# Fitting an antibody to acyl carrier protein

This site on the acyl carrier protein of Oleidesulfovibrio alaskensis mixes acidic side chains with nonpolar ones. Covering nonpolar surface is generally favorable, but stripping water from a charge is costly, and a binder has to manage both at once.

Target sequence: MSVEEKVKKIIMDQLGVSAEEVKPEASFVEDLGADSLDLTELIMAMEEEFGTEIDDDDAQKILKVKDAIDYIAGKQ

Starting antibody Fv: VH: EVHLVESGGGLVQPGRSLRLSCAASGFTLSDYSTHWVRQAPGKGLEWVSDIGILESLKGYADSVKGRFTVSRDNAKNSLYLQMNSLRGEDTAIYYCAKQKISRRGPITKFMDVWGQGTTVTVSS VL: DIQMTQSPILLSASVGDRVTITCRASQSIRNRLNWYQQRTNGSPRLLIYAASTLASGVPSRFSGSGSGTDFTLTINSLQPDDEADYYCQQKYGRPPITFGAGTRLEIK

The two are predicted to dock like this:
Amino acid sequence: MSVEEKVKKIIMDQLGVSAEEVKPEASFVEDLGADSLDLTELIMAMEEEFGTEIDDDDAQKILKVKDAIDYIAGKQ
Amino acid sequence: EVHLVESGGGLVQPGRSLRLSCAASGFTLSDYSTHWVRQAPGKGLEWVSDIGILESLKGYADSVKGRFTVSRDNAKNSLYLQMNSLRGEDTAIYYCAKQKISRRGPITKFMDVWGQGTTVTVSS
Amino acid sequence: DIQMTQSPILLSASVGDRVTITCRASQSIRNRLNWYQQRTNGSPRLLIYAASTLASGVPSRFSGSGSGTDFTLTINSLQPDDEADYYCQQKYGRPPITFGAGTRLEIK
């Protein structure tokens, strides 16, 4: 399973969105309905899945689906 | 139409192992987070474990960490709970439950479908 | 971990009564609280999610209120079939998920 597929499944699991809704350009807050707690849970799930730590500065830059995918892909 | 059916409970001695199964029908188990919840005789509900859409994302209650392992077999549409080093306090009815997520307003998560439970008795 | 304190432990009431069960979280969980019913020898059944939203198929005599730390389940015009154990449950952030200790509702 690719990094992109894993990140999308984490987003679907955390935010209750369909695969069709998880488009690269989709904003977590504005398009997918996430609040600050949802974003924290999403970050933690990504850290656990990929065995990495995402510090607060980097987490603040993860605003869209693409940002999450690119961040993880850059760490792999 | 949507059902969860637990099985594999029984009487076992302390220190032994047991594997519980939860068979899902009417939906694809791998599309949802699922949970194990237990209830000791005459007691309340206690969350035990969950497994995410990604089966590598798992959670455990402190009381079972290191002894219990949750897993999923997508081909069999089944959830499992491997219980090792069983203790008397693990005696309970074990339920599996499907998580649903509501996006009506703030995102919220709850267990909307429960199985009938399977009974585990840990006794000398 | 978030502790859930549920009260009363035992409630005895008559058909037609209005009853109230409370649940308190040790820290704010916003509206991320659910209520479940469990009849004798039955499995848990979802009643209310997100503190106040009634689950599908649940009679309108059940209602929930609260946010933050203090939550209430209310049953108006109690019916015989409402005799059950009731549990609040938080789902705030990460595991562990925690349940209240339960309230047993007996019908006189």

Nothing here is measured in a lab: structures and outcomes are both computed predictions. Numbering is sequential along each chain and follows no antibody scheme. Binder residues are marked heavy or light, and unmarked residues are the target's.

At the start, CDR-H2 lies against K9, I10, D13 and E49, CDR-H3 covers Q14 through V17, and the light chain meets D35 through D38. Each mutant is made from the best design so far and compared with it.

## Heavy S33R + heavy G105P

Is this mutant predicted to bind worse than the starting design? No, better, and both edits carry forward.

In CDR-H1, heavy R33 replaces serine's hydrogen bond to D13 with a salt bridge. Elsewhere, heavy R103 gains a salt bridge to E21. Heavy position 105, in CDR-H3, makes no lasting contact before or after. Charge pairing plausibly helps, though proline may also contribute by stiffening the loop.

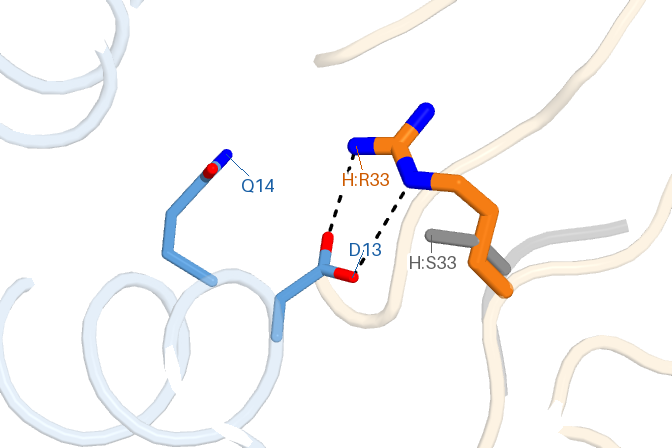
Heavy S33R near D13 and Q14, with the old side chain gray, the new one orange and target residues blue. In every panel, a dashed line is a polar contact in that particular model; the discussion ignores those that don't recur across predictions.

## Heavy I101F + heavy I107P

Where does the prediction put this pair: stronger binder, weaker binder or no change? Weaker binder, so it is dropped.

Both edits lie in CDR-H3. Heavy F101 rests on L15 and G16 just as isoleucine does, while heavy P107 leaves L15 and only grazes G33, D35 and D38. Lost packing or an altered loop shape may be responsible.

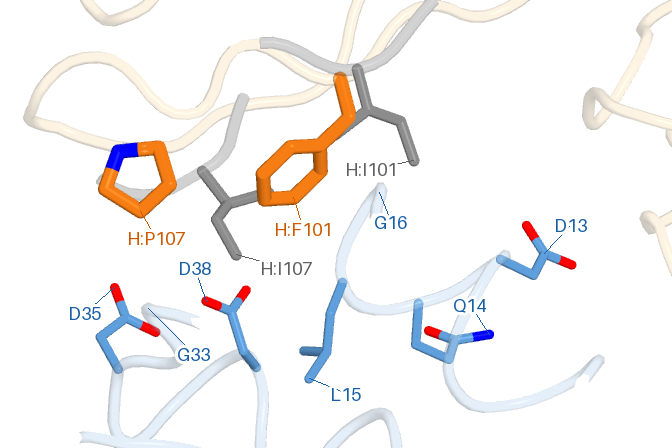
Heavy I101F + heavy I107P, with target residues including L15, G16 and D38.

## Heavy I53L + heavy L57Y + light R32H

Is predicted binding lower or higher after these edits? Lower, and none is kept.

In CDR-H2, heavy L53 loses K9, and heavy Y57 trades I10, E48 and E49 for packing against D13 and A45 and a hydrogen bond to Q14. In CDR-L1, light H32 loses arginine's salt bridges to D35 and D38. Histidine is shorter and mostly neutral, so it probably suits those acids poorly.

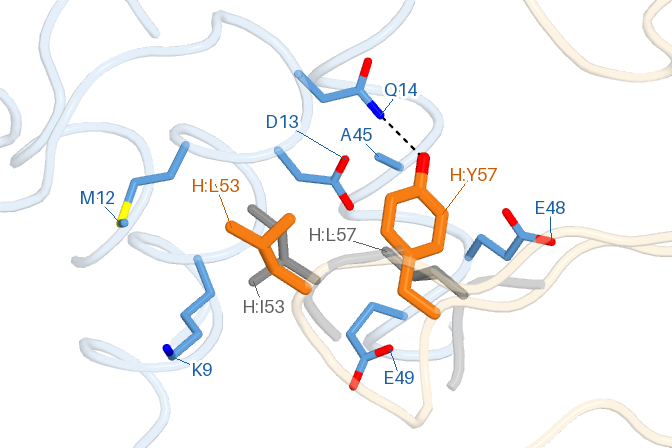
Heavy L57Y + heavy I53L, with target residues including K9, D13, Q14 and E48.

## Heavy L54I + heavy I107R + light R32K

Does this mutant lose or gain predicted affinity? It loses affinity and is set aside.

Heavy I54, in CDR-H2, keeps K6, K9 and I10 but misses M1 and E49, suggesting that leucine's shape fits better. Heavy R107 swaps packing against L15 for a hydrogen bond to the L32 backbone. Light K32 still pairs with D35, but not D38. Any of these changes could contribute.

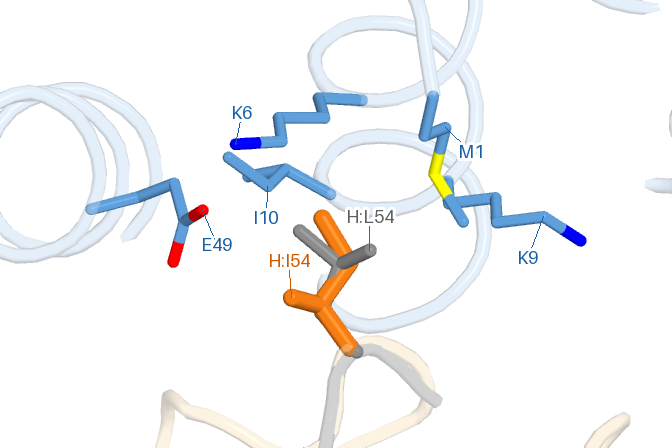
Heavy L54I among M1, K6, K9, I10 and E49.

## Heavy R33A + heavy L57R + heavy R103P

Is this mutant expected to bind less well than the best design so far? Yes, far less well, and it is discarded.

Heavy A33 cannot form the salt bridge to D13. In CDR-H3, heavy P103 gives up the E21 salt bridge, packing against G16 and V17, and hydrogen bonds to the L15 and L32 backbones. Heavy R57 pairs with E48 but leaves I10. The new charge pair apparently cannot cover these losses.

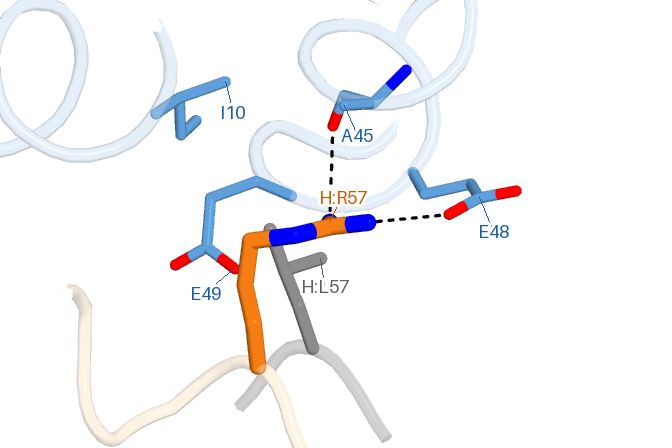
Heavy L57R beside I10, A45, E48 and E49.

## Heavy I107T + light R32K + light G93I

Say we build in these edits: gain, loss or no real change in predicted binding? A gain, and all three carry forward.

Heavy T107 leaves L15 and hydrogen-bonds to D38, a natural pairing of hydroxyl and carboxylate. Light K32 keeps D35 and L37 but loses D38. In CDR-L3, light I93 exchanges glycine's backbone hydrogen bond to E41 for contact with T40, while light K91 gains a salt bridge to E41. The new polar contacts may explain the gain, but no edit is isolated.

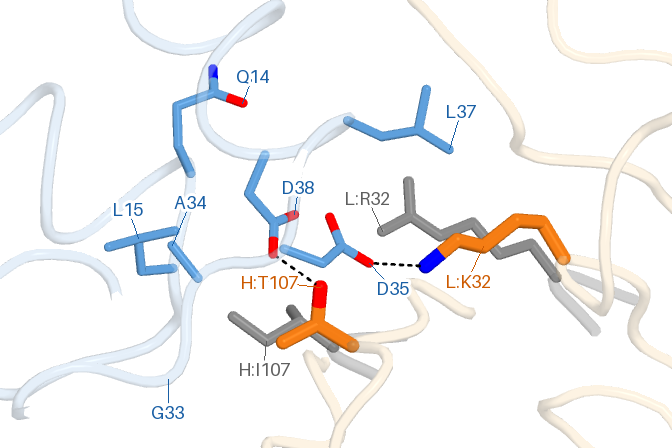
Heavy I107T + light R32K, with target residues including L15, D35, L37 and D38.

## Heavy G52R + heavy R104P

Is this mutant worse in predicted binding than the best design so far? Yes, worse, so it is not kept.

In CDR-H2, glycine only brushes D13, whereas heavy R52 lies against it and pairs with E48. Heavy position 104 has no stable contact either way, but its CDR-H3 neighbor, heavy R103, trades V17 and E21 for hydrogen bonds to the target backbone. That rearrangement may outweigh the added contacts.

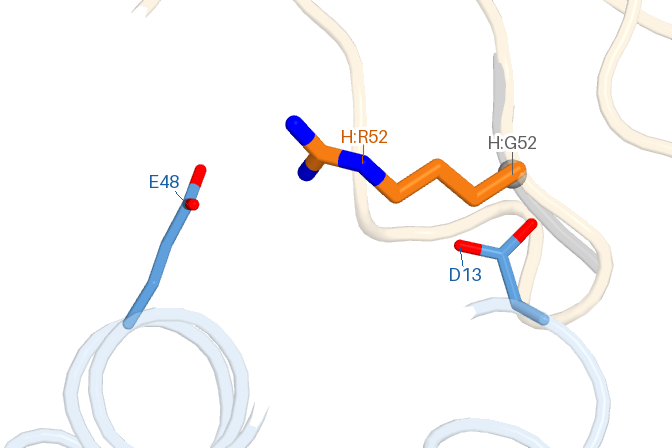
Heavy G52R beside D13 and E48.

## Heavy R104P + light I93G

Which bin fits the prediction for this pair: stronger, weaker or no change? No change, and the best design so far stands.

Heavy P104 does not engage the target. Restoring light G93 gives up T40 and recovers the backbone hydrogen bond to E41. Unless the edits offset each other, light I93 seems unnecessary for the earlier gain.

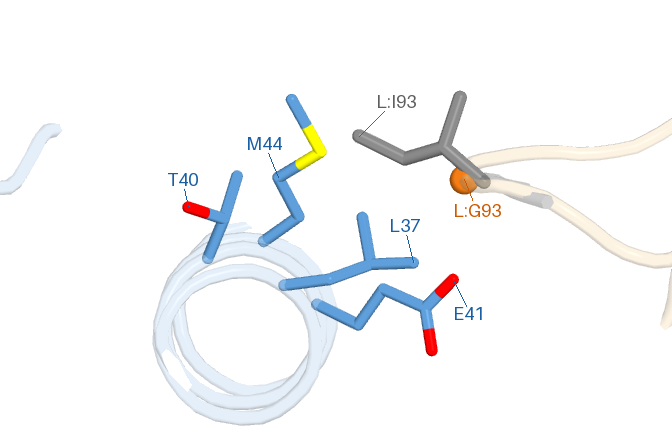
Light I93G near L37, T40, E41 and M44.

## Heavy R104P + light Y92H

Is modelled binding lower or higher after these edits? Essentially the same, and the pair is not adopted.

In CDR-L3, light H32 sits against L37 as tyrosine does, so the smaller ring seems adequate. Heavy P104 again makes no lasting contact. Elsewhere, heavy K109 gains a salt bridge to D38 and loses a hydrogen bond to Q14, while heavy R103 leaves V17, perhaps an even exchange.

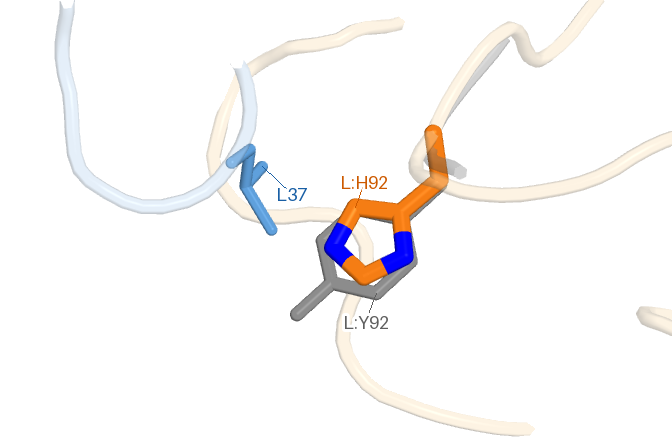
Light Y92H beside L37.

## Heavy I53L + heavy S56Y

Would you expect this mutant to lose or gain affinity? It loses a great deal of predicted affinity and is dropped.

Heavy L53 lacks isoleucine's contact with K9 and its backbone hydrogen bond to D13. Heavy Y56 preserves serine's hydrogen bond to E49 and adds packing there, but heavy L54 loses E49 and heavy L57 loses I10 and E48. Extra bulk and altered branching may together unseat CDR-H2.

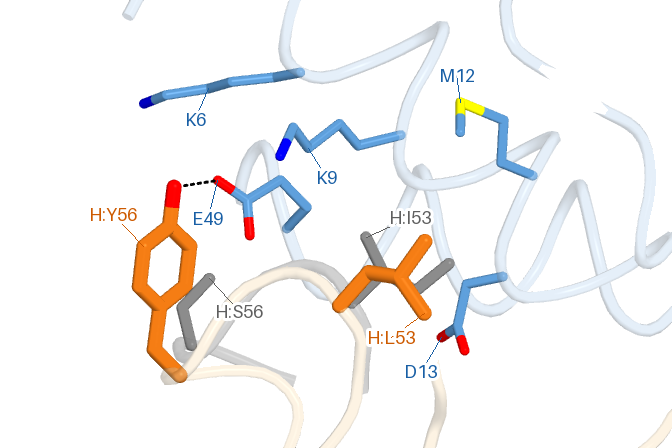
Heavy I53L + heavy S56Y near K6, K9, M12, D13 and E49.

## Heavy L54I + light Y92E + light R94W

Does this mutant bind less well in the prediction? Yes, far less well, and nothing carries forward.

No reliable bound arrangement emerges, so the new contacts are unknown. The edits alter heavy L54's fit around I10, put an acid where light Y92 meets L37, and replace light R94, which touches E41 and M44. Making CDR-L3 more negative near target acids is a plausible liability.

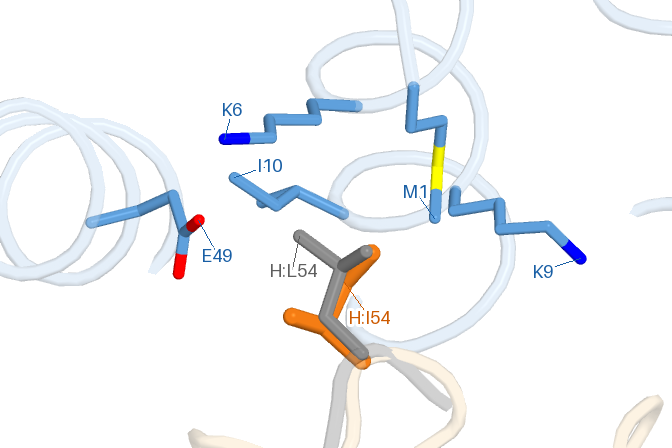
Heavy L54I with M1, K6, K9, I10 and E49.

## Heavy L54Q + heavy K109Q + light K91Y

Suppose we make these edits: gain, loss or no real change? A large predicted loss, so they are discarded.

The mutant cannot be placed with confidence, leaving only the old contacts as a guide. Heavy K109, in CDR-H3, and light K91 both pair with E41, and neutral replacements cannot form those salt bridges. Heavy Q54 also puts a polar amide at a packing position. Either kind of change could hurt.

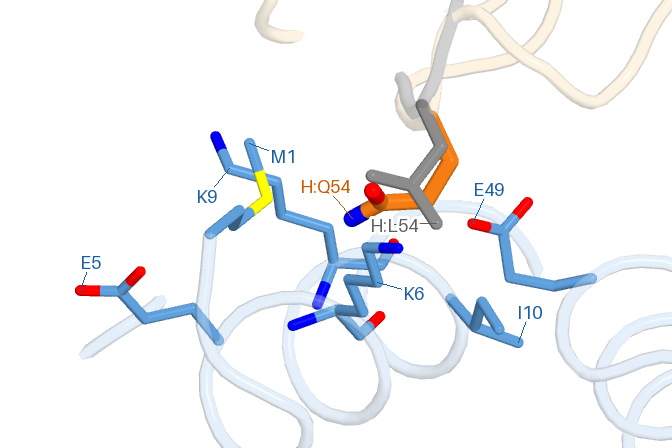
Heavy L54Q, with the mutant laid onto the earlier design's pose, near target residues including K6, I10 and E49.

## Heavy L57I + heavy R103N + light R30I

Is this mutant computed to bind worse than the best design so far? Yes, worse, and it is set aside.

Heavy I57 holds I10 but loses E48 and E49. Heavy N103, shorter than arginine and uncharged, loses G16, V17 and the E21 salt bridge. In CDR-L1, light I30 gives up a hydrogen bond to S36. Each edit removes contact, so the cost may be shared.

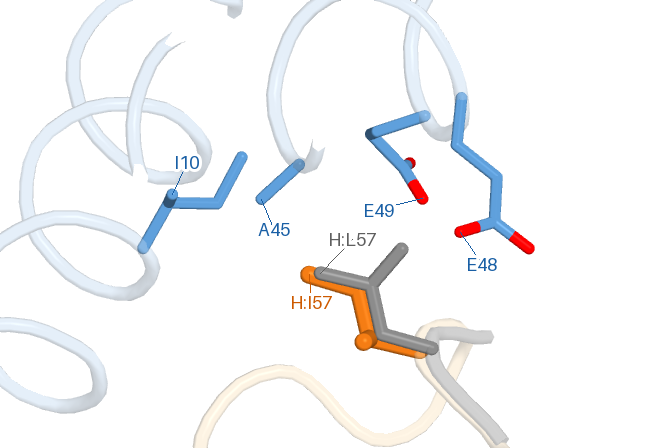
Heavy L57I near I10, A45, E48 and E49.

## Heavy R33F + heavy S56G

Stronger binder, weaker binder or no change for this pair? A far weaker binder is predicted, and neither edit stays.

The binding geometry is too uncertain to read. Phenylalanine cannot reproduce heavy R33's salt bridge to D13, and glycine lacks the hydroxyl that heavy S56 offers E49. Depriving these acids of partners is a likely cause.

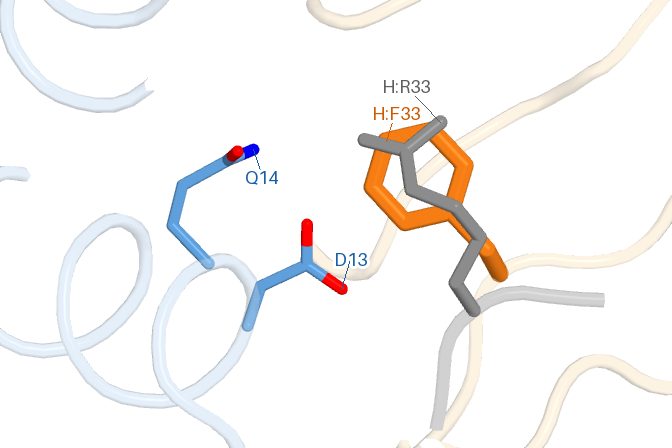
Heavy R33F with D13 and Q14.

## Heavy S56R + heavy P105S + heavy T107Y

Is computed binding lower or higher after these edits? Much lower, and the mutant is dropped.

There is no dependable model of its contacts. Large side chains replace heavy S56 and heavy T107, which hydrogen-bond to E49 and D38 respectively, and serine may loosen the loop where heavy P105 grazes G33. Crowding is one possible explanation.

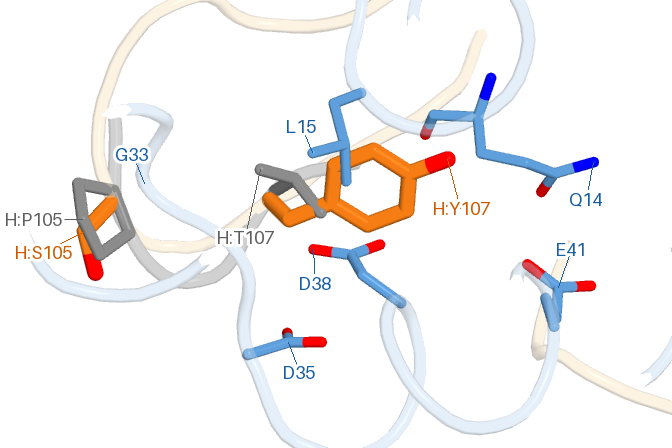
Heavy T107Y + heavy P105S, with the mutant laid onto the earlier design's pose, near target residues including G33, D35 and D38.

## Heavy R103S + light I93D + light R94F

Does predicted affinity fall or rise in this mutant? It falls sharply, so the best design so far stands.

Heavy S103 loses G16, V17 and E21. Light D93 leaves T40, and light F94 merely rests against E41, without arginine's backbone hydrogen bond to it or contact with M44. Light K91 also loses its E41 salt bridge. Removing positive charges while adding an acid probably suits this surface poorly.

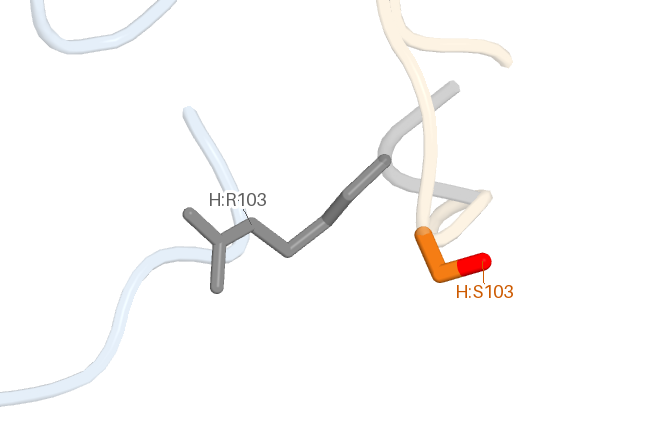
Heavy R103S, with the old binder laid onto the new pose and no target residue close enough to draw.

## Heavy G52R + light R30Y + light Y92H

Say we introduce these edits: gain, loss or no real change in predicted binding? A gain, and all three are kept.

Heavy R52 again lies against D13 and pairs with E48, this time with heavy R103 keeping V17 and E21. Light Y30 loses the S36 hydrogen bond, and light H92 only skims L37 and E41. Elsewhere, heavy K109 gains a salt bridge to D38 and light I93 reaches M44. The new salt bridges may help, but heavy G52R also appears in a losing mutant, so its value seems to depend on the accompanying edits.

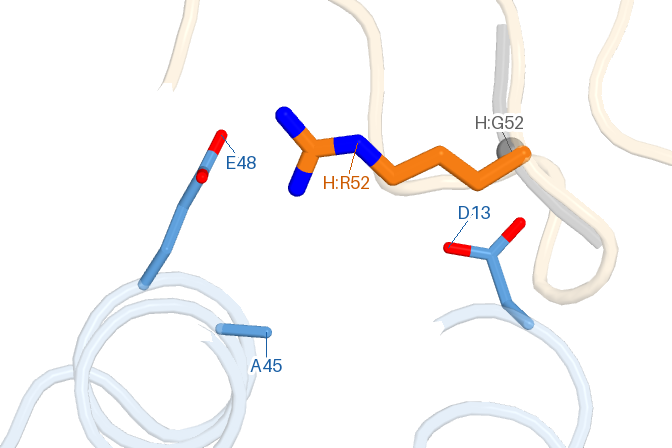
Heavy G52R near D13, A45 and E48.

## The accumulated edits

The overall best design carries heavy S33R + heavy G52R + heavy G105P + heavy I107T + light R30Y + light R32K + light Y92H + light G93I. It is predicted to bind far better than the start, with a confidently modelled interface.

Final sequence: VH: EVHLVESGGGLVQPGRSLRLSCAASGFTLSDYRTHWVRQAPGKGLEWVSDIRILESLKGYADSVKGRFTVSRDNAKNSLYLQMNSLRGEDTAIYYCAKQKISRRPPTTKFMDVWGQGTTVTVSS VL: DIQMTQSPILLSASVGDRVTITCRASQSIYNKLNWYQQRTNGSPRLLIYAASTLASGVPSRFSGSGSGTDFTLTINSLQPDDEADYYCQQKHIRPPITFGAGTRLEIK

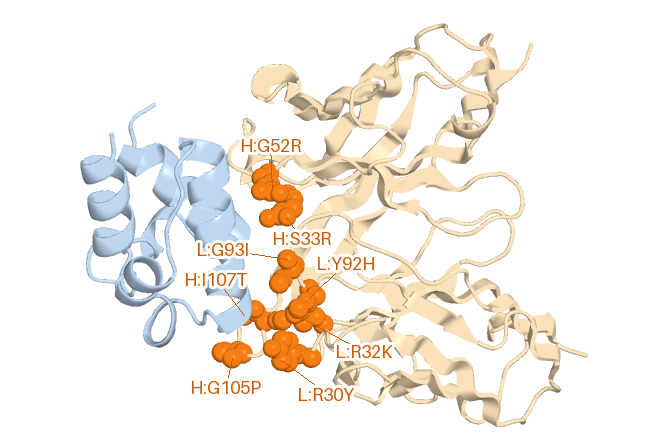
The final complex, with the target pale blue, the binder pale orange and side chains that differ from the start as orange spheres.

## What this target wants

The predictions favor positive side chains that reach particular acids: heavy R33 to D13, heavy R103 to E21, heavy K109 to D38 and E41, light K91 to E41, and lysine or arginine at light 32 to D35. In a suitable combination, heavy R52 adds E48. Because the edits come in groups, these preferences are inferences.

They also favor keeping the aliphatic shapes of heavy I53, heavy L54 and heavy L57 against the helices bearing I10 and E49, with heavy I101 on L15 and G16. Small hydroxyl side chains appear to suit heavy 56 beside E49 and heavy 107 beside D38. Heavy 104, light 92 and light 93 seem to tolerate some change.

The predictions argue against combinations that remove the heavy R33 or heavy R103 salt bridges, make CDR-L3 more acidic, or put bulky residues at heavy 56 or heavy 107. Even swapping leucine and isoleucine in CDR-H2 calls for caution, since every mutant containing such a swap is predicted to bind less well.